User: The target is a secreted protein or lipoprotein from Streptomyces, possibly a single domain of it: MPSKSVDPTAASKGSVLAVYGHYWEEQVKAYAKADTKDTDLRKYATKEALGRSIADALSLKQAGNVMRGAPTSDAKVTSIDLDKKTAVIRDCLDVSRWETVEKKSGKVLPFGQGALTRYETVASAEKWGAKWLITKVEPRETGC

The starting binder is a nanobody: EVQLVESGGGLVQAGGSLRLSCVASGITISGKRYAWYRQPPGNERDWVATIMVFMQLYADSVKGRFTVSRDNAKNTLYLQMNSLEPEDTATYYCWDVDNDIWGQGTLVTVSS

This is the structural model for those sequences.
């Protein structure tokens, strides 16, 4: 049987996955201080994805909480259209070591009852000018 | 269209418990951010709690007494309120954070 064909979009998929990784890294920085200031989040996200990250940081701040640790990602680009400049990423995101901490006490807060800490996430990306940006992230609450 | 309908409010004695529900229609709640706010009589709305995919956040005034949860199969959010105090008297609202949609509220009255 013939082997897999060479993927002519492989370089673009690589760029999209790199931006997706940076997007999570910048969220880790933001949530560690409950503030998106002085992060590169806007280099890697826009639209709903950026808004979601900003809103989540504000919610942490309101609650007097920060986060420690980081998620781990197992992402693939499942579709890409270079003419329309869009891409879709499917990820198995594991947040089990990304803990919420109460700032004043240092207490690690438990995950809620029934919460999935390892779940499917679908993300959307668009190419704006020469750069790919994450535009939307949709958790599916399906285990993986 | 997205609609949120709260229920479960009523009159309860101090120290008692209530469970509020917020039923969503026109959208699935899975993966979305939802919040509970309350408006005491004559006052502005105060944040109570937020539920996201992997974390729940609470105002200091309710930590340890209130619990948010969701049942995706019923497309319903819950606020379990225990050890109620007269200061918890308010109209309680659920809010779809991502779509900026509010329910109409349900009144909770906690008597001494």

Where do they meet?

Model: With each chain numbered sequentially, the nanobody's CDR1, CDR2 and nearby framework cover the target's helical stretch from Arg52 to Ala63, a hydrophobic patch including Met67, Val95 and Trp98, and loop residues such as Gly112 and Glu141. All structures and binding effects here are model predictions, not experimental findings.

User: The binder's Gly31 makes a backbone hydrogen bond to the target's Arg52. What does G31S do?

Model: Predicted binding is reduced, and the candidate cannot be placed reliably. Glycine may allow a backbone shape that residues with side chains adopt less easily.

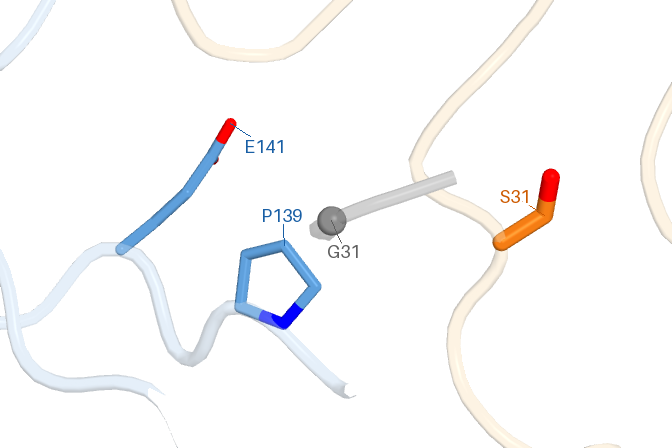
G31S is overlaid on the earlier pose near Pro139 and Glu141, with old side chains in gray, new in orange and target residues in blue. Throughout, dashed lines are the polar contacts of just the one model drawn; only those that persist from model to model count as bonds in the text.

User: What about S30H with V53N? Ser30 hydrogen-bonds to the target's Glu141, and Val53 rests against its Tyr119, Pro139 and Glu141.

Model: This is a poorer predicted binder, with an uncertain pose. Histidine may be too bulky, or asparagine too polar for valine's niche.

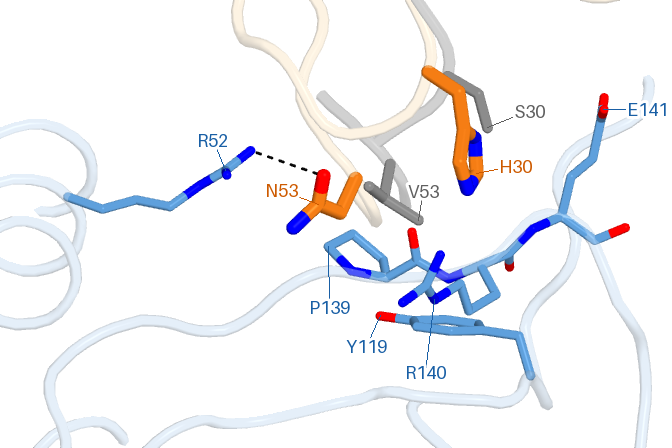
S30H and V53N are shown with the target's Arg52, Tyr119, Pro139 and Glu141.

User: The binder's Arg33 forms a salt bridge with the target's Asp56, while lying near its like-charged Arg52. How does R33F fare?

Model: It is computed to be strongly unfavorable, and no dependable pose emerges. Phenylalanine removes the charge repulsion but probably leaves Asp56 without a polar partner.

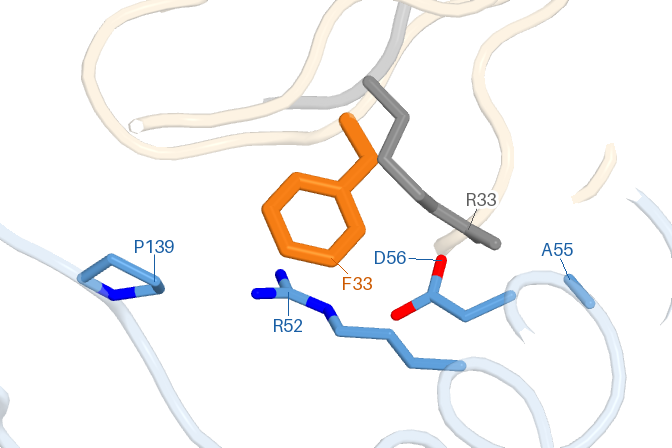
R33F is shown with the target's Arg52, Ala55 and Asp56.

User: And R33I, replacing the same salt bridge with a branched side chain?

Model: Predicted binding is sharply reduced, again without a trustworthy pose. Two different hydrophobic shapes fare alike, suggesting that this spot needs polarity.

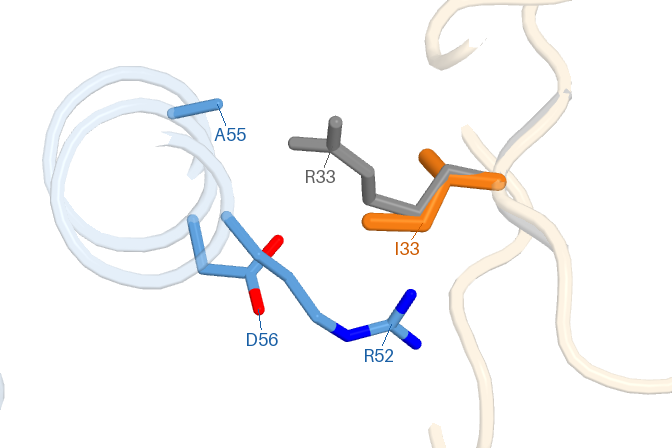
R33I is overlaid on the earlier pose beside the target's Arg52, Ala55 and Asp56.

User: Take G31L with L57Y. Gly31 bonds to the target's Arg52, and Leu57 lies against its Ser59, Leu60 and Ala63.

Model: The candidate is a much poorer predicted binder, and its placement is unclear. Both substitutions add bulk, so either could crowd the interface.

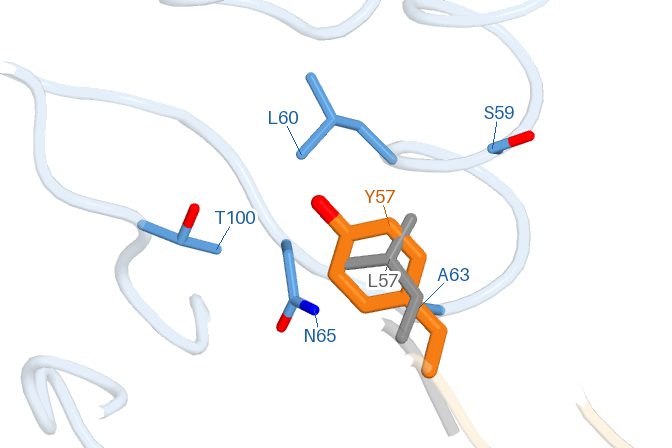
L57Y is shown with the target's Ser59, Leu60, Ala63 and Asn65.

User: What of R33P with Y58I? Arg33 pairs with the target's Asp56, while Tyr58 only grazes its Ala63.

Model: The pair is computed to be very unfavorable, with no settled pose. Proline cannot donate a hydrogen bond and may distort the backbone, though Y58I could contribute too.

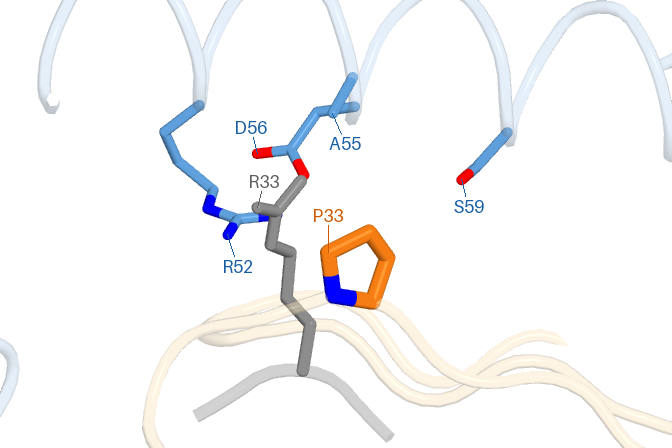
R33P is shown with the target's Arg52, Asp56 and Ser59.

User: Met52 touches the target's Asp56, and Phe54 nestles among its Met67, Val95, Trp98, Phe111 and Tyr119. What happens with M52Y and F54H?

Model: Predicted binding is reduced, and the pose is doubtful. Histidine may be too polar for that hydrophobic patch, or tyrosine too rigid to replace methionine.

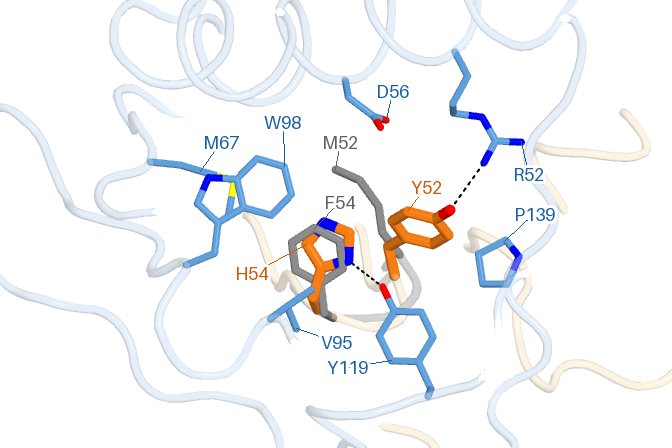
F54H and M52Y are shown with the target's Asp56, Met67, Val95 and Trp98.

User: How about S30A with L57I, changing the binder's contacts with Glu141 and with Ser59, Leu60 and Ala63?

Model: Predicted binding is greatly reduced, leaving no reliable pose. Alanine lacks serine's hydroxyl and isoleucine branches closer to the backbone, but the contacts do not explain so large an effect.

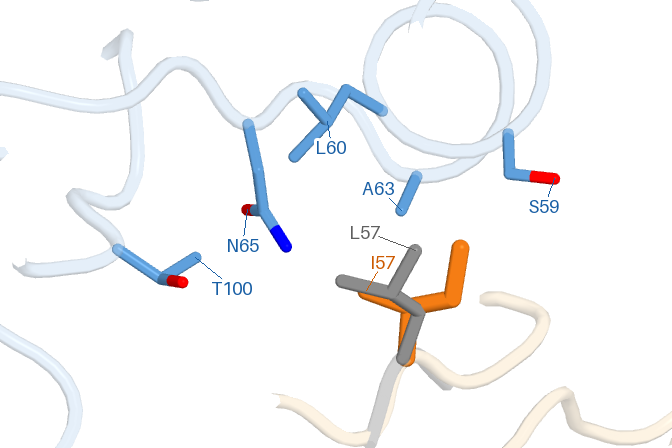
L57I is shown with the target's Ser59, Leu60 and Ala63.

User: Consider R33Y with M55R. Arg33 bridges to the target's Asp56, and Met55 leans on its Met67.

Model: This is a far poorer predicted binder, whose position is unresolved. Tyrosine's hydroxyl may be misplaced for Asp56, and the new arginine may bring charge into hydrophobic surroundings.

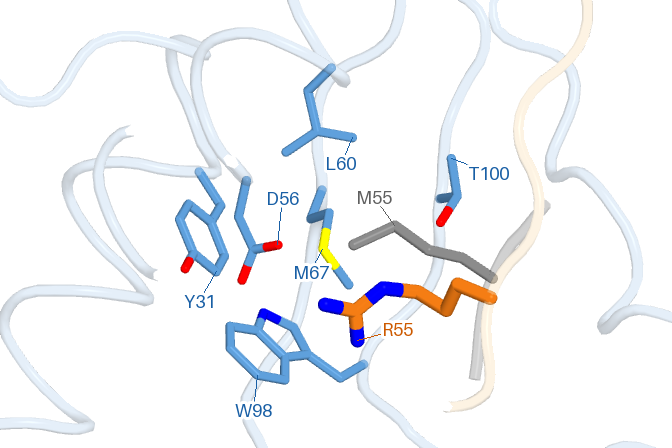
M55R is shown with the target's Leu60, Met67, Trp98 and Thr100.

User: And F54I with L57F? Phe54 occupies the target's hydrophobic patch, and Leu57 sits on its helix.

Model: The combination is computed to be highly unfavorable, and the pose is uncertain. Isoleucine may underfill the patch, while phenylalanine may fit awkwardly against the helix.

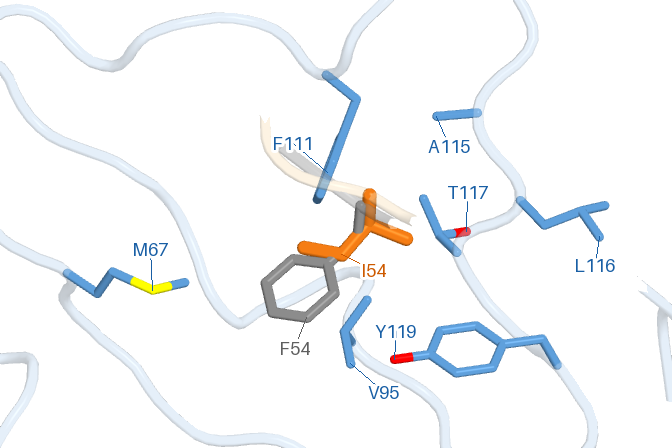
F54I is shown with the target's Met67, Val95, Phe111 and Tyr119.

User: What about F54D with Q56T? Beside Phe54 in its patch, the binder's Gln56 hydrogen-bonds to the backbone of the target's Gly112.

Model: Predicted binding is steeply reduced, with no credible pose. Burying aspartate among hydrophobic residues is probably costly, and threonine may fall short of Gly112.

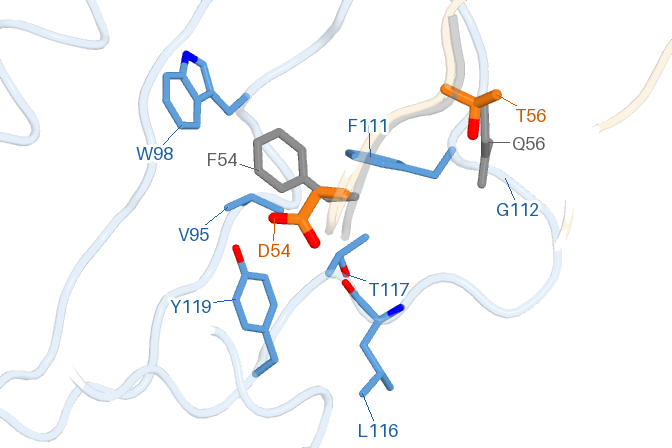
F54D and Q56T are overlaid on the earlier pose near the target's Val95, Trp98, Phe111 and Gly112.

User: Ser30 bonds to the target's Glu141, and Arg33 to its Asp56. How do S30D and R33Y fare together?

Model: They give a much poorer predicted binder that cannot be positioned with confidence. Aspartate could repel Glu141, and tyrosine again puts a large ring at position 33.

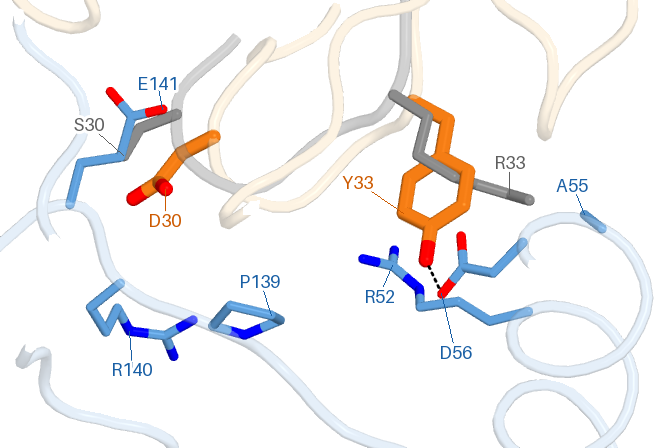
R33Y and S30D are shown with the target's Arg52, Asp56 and Glu141.

User: And Q56S with L57F, where Gln56 reaches the target's Gly112 and Leu57 meets its helix?

Model: These substitutions are computed to be very unfavorable, and the pose is unreliable. Serine may be too short, or the ring too bulky. The running best is still the starting design.

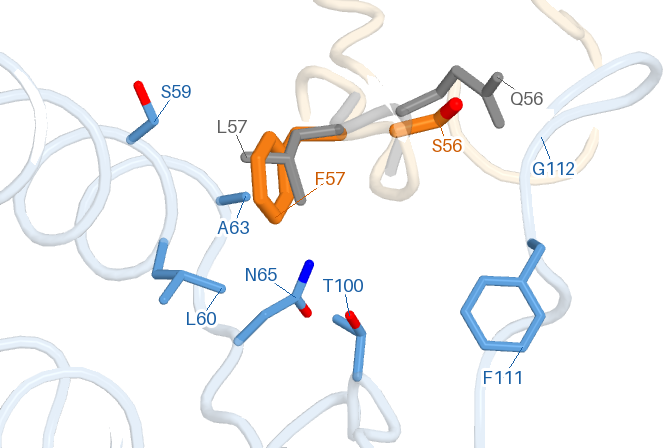
L57F and Q56S are shown with the target's Ser59, Leu60, Ala63 and Gly112.

User: What about F54W with M55I? Phe54 sits in the hydrophobic patch, and Met55 touches the target's Met67.

Model: Predicted binding is improved, and this candidate becomes the running best. Trp54 contacts the target's Met67, Val95 and Phe111 and forms a backbone-to-backbone hydrogen bond with Gly112. Ile55 rests on the target's Thr100, while the binder's Gln56 trades its Gly112 hydrogen bond for packing. A large aromatic plausibly suits the patch, but neither substitution can be credited alone.

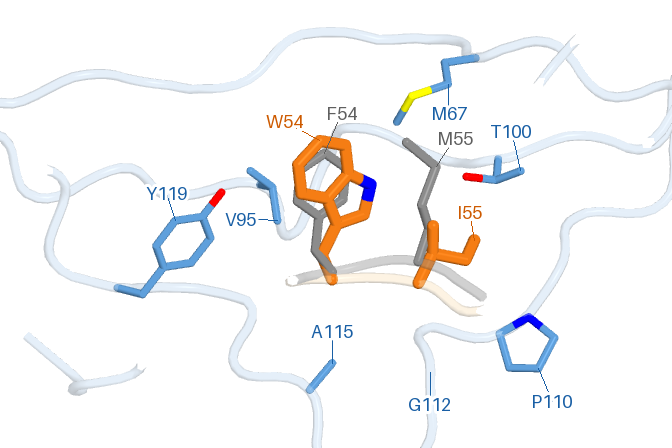
F54W and M55I are shown with the target's Met67, Val95, Thr100 and Gly112.

User: In that design, Arg33 still forms its salt bridge with the target's Asp56. What does R33N do?

Model: It yields a better predicted binder and is carried forward. Asn33 hydrogen-bonds to both Arg52 and Asp56 on the target. A small neutral amide can donate and accept hydrogen bonds, which likely suits these opposite charges in a way the hydrophobic and aromatic replacements do not.

Elsewhere, the binder's Thr50 gains a hydrogen bond and packing with Ser59, and its Asp98 meets Arg52. Its Gln56 and Leu57 lose their packing against Gly112 and Ala63, respectively.

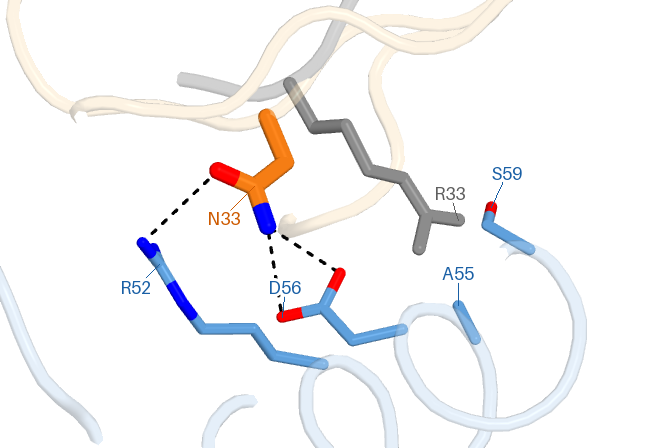
R33N is shown with the target's Arg52, Ala55, Asp56 and Ser59.

User: Ile55 now touches the target's Thr100, and Leu57 its Ser59 and Leu60. What happens with I55V and L57Q?

Model: Predicted binding is greatly improved, and both substitutions join the running best. Val55 contacts the target's Thr100 and Leu109. Gln57 hydrogen-bonds to the target's Asn65 and Ser59 backbone, and packs against Ala63. A flexible amide may satisfy polar groups here that leucine, isoleucine and the aromatics cannot, although valine's share is unknown.

The binder's Asn33 adds hydrogen bonds to Ser59 and the Ala55 backbone, and its Met52 reaches Ser59. Its Ser30 loses the bond to Glu141, and its Thr50 lets go of Ser59.

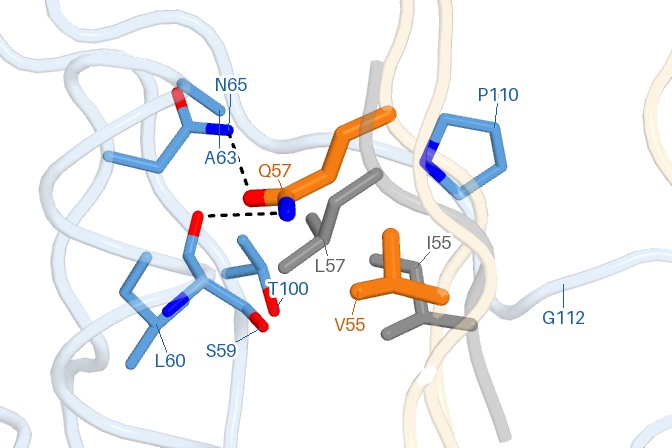
L57Q and I55V are shown with the target's Ser59, Ala63, Asn65 and Thr100.

User: Which design is best overall?

Model: The one carrying R33N, F54W, M55V and L57Q. It is a far better predicted binder than the start, and its interface is modelled with confidence.

Its sequence is: EVQLVESGGGLVQAGGSLRLSCVASGITISGKNYAWYRQPPGNERDWVATIMVWVQQYADSVKGRFTVSRDNAKNTLYLQMNSLEPEDTATYYCWDVDNDIWGQGTLVTVSS

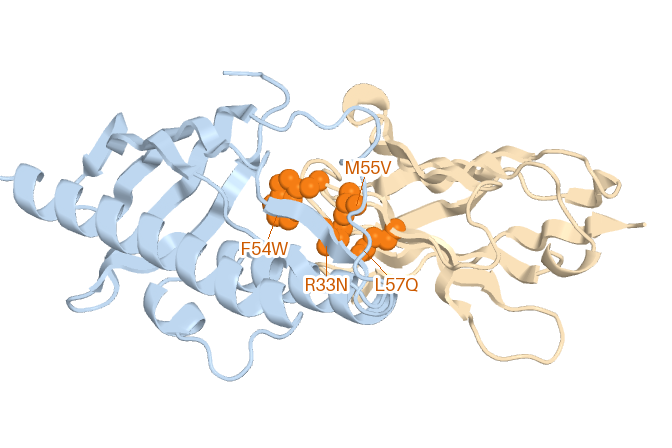
The final complex shows the target in pale blue, the binder in pale orange and the changed side chains as orange spheres.

User: What does this target want from a binder?

Model: The predictions favor a large aromatic anchor flanked by neutral hydrogen-bonding groups. In the final model, the binder's Trp54 packs against the target's Tyr31, Asp56, Met67, Val95 and Trp98, and hydrogen-bonds to Tyr119 and Gly112. A small branched hydrophobic residue at binder position 55 covers Thr100 and Leu109. Amides suit the polar helix: Asn33 engages the target's Arg52, Asp56 and Ser59, and Gln57 its Ser59 and Asn65.

The favored design also keeps Gly31, Met52 and Gln56, along with salt bridges from the binder's Asp60, Lys63 and Asp98 to the target's Lys104, Glu102 and Arg52, respectively.

The predictions disfavor hydrophobic or aromatic residues at binder position 33 and the replacement of Gly31. More tentatively, since the evidence comes from paired substitutions, they argue against smaller or charged residues at 54, arginine at 55, shorter side chains at 56 and aromatic rings at 57.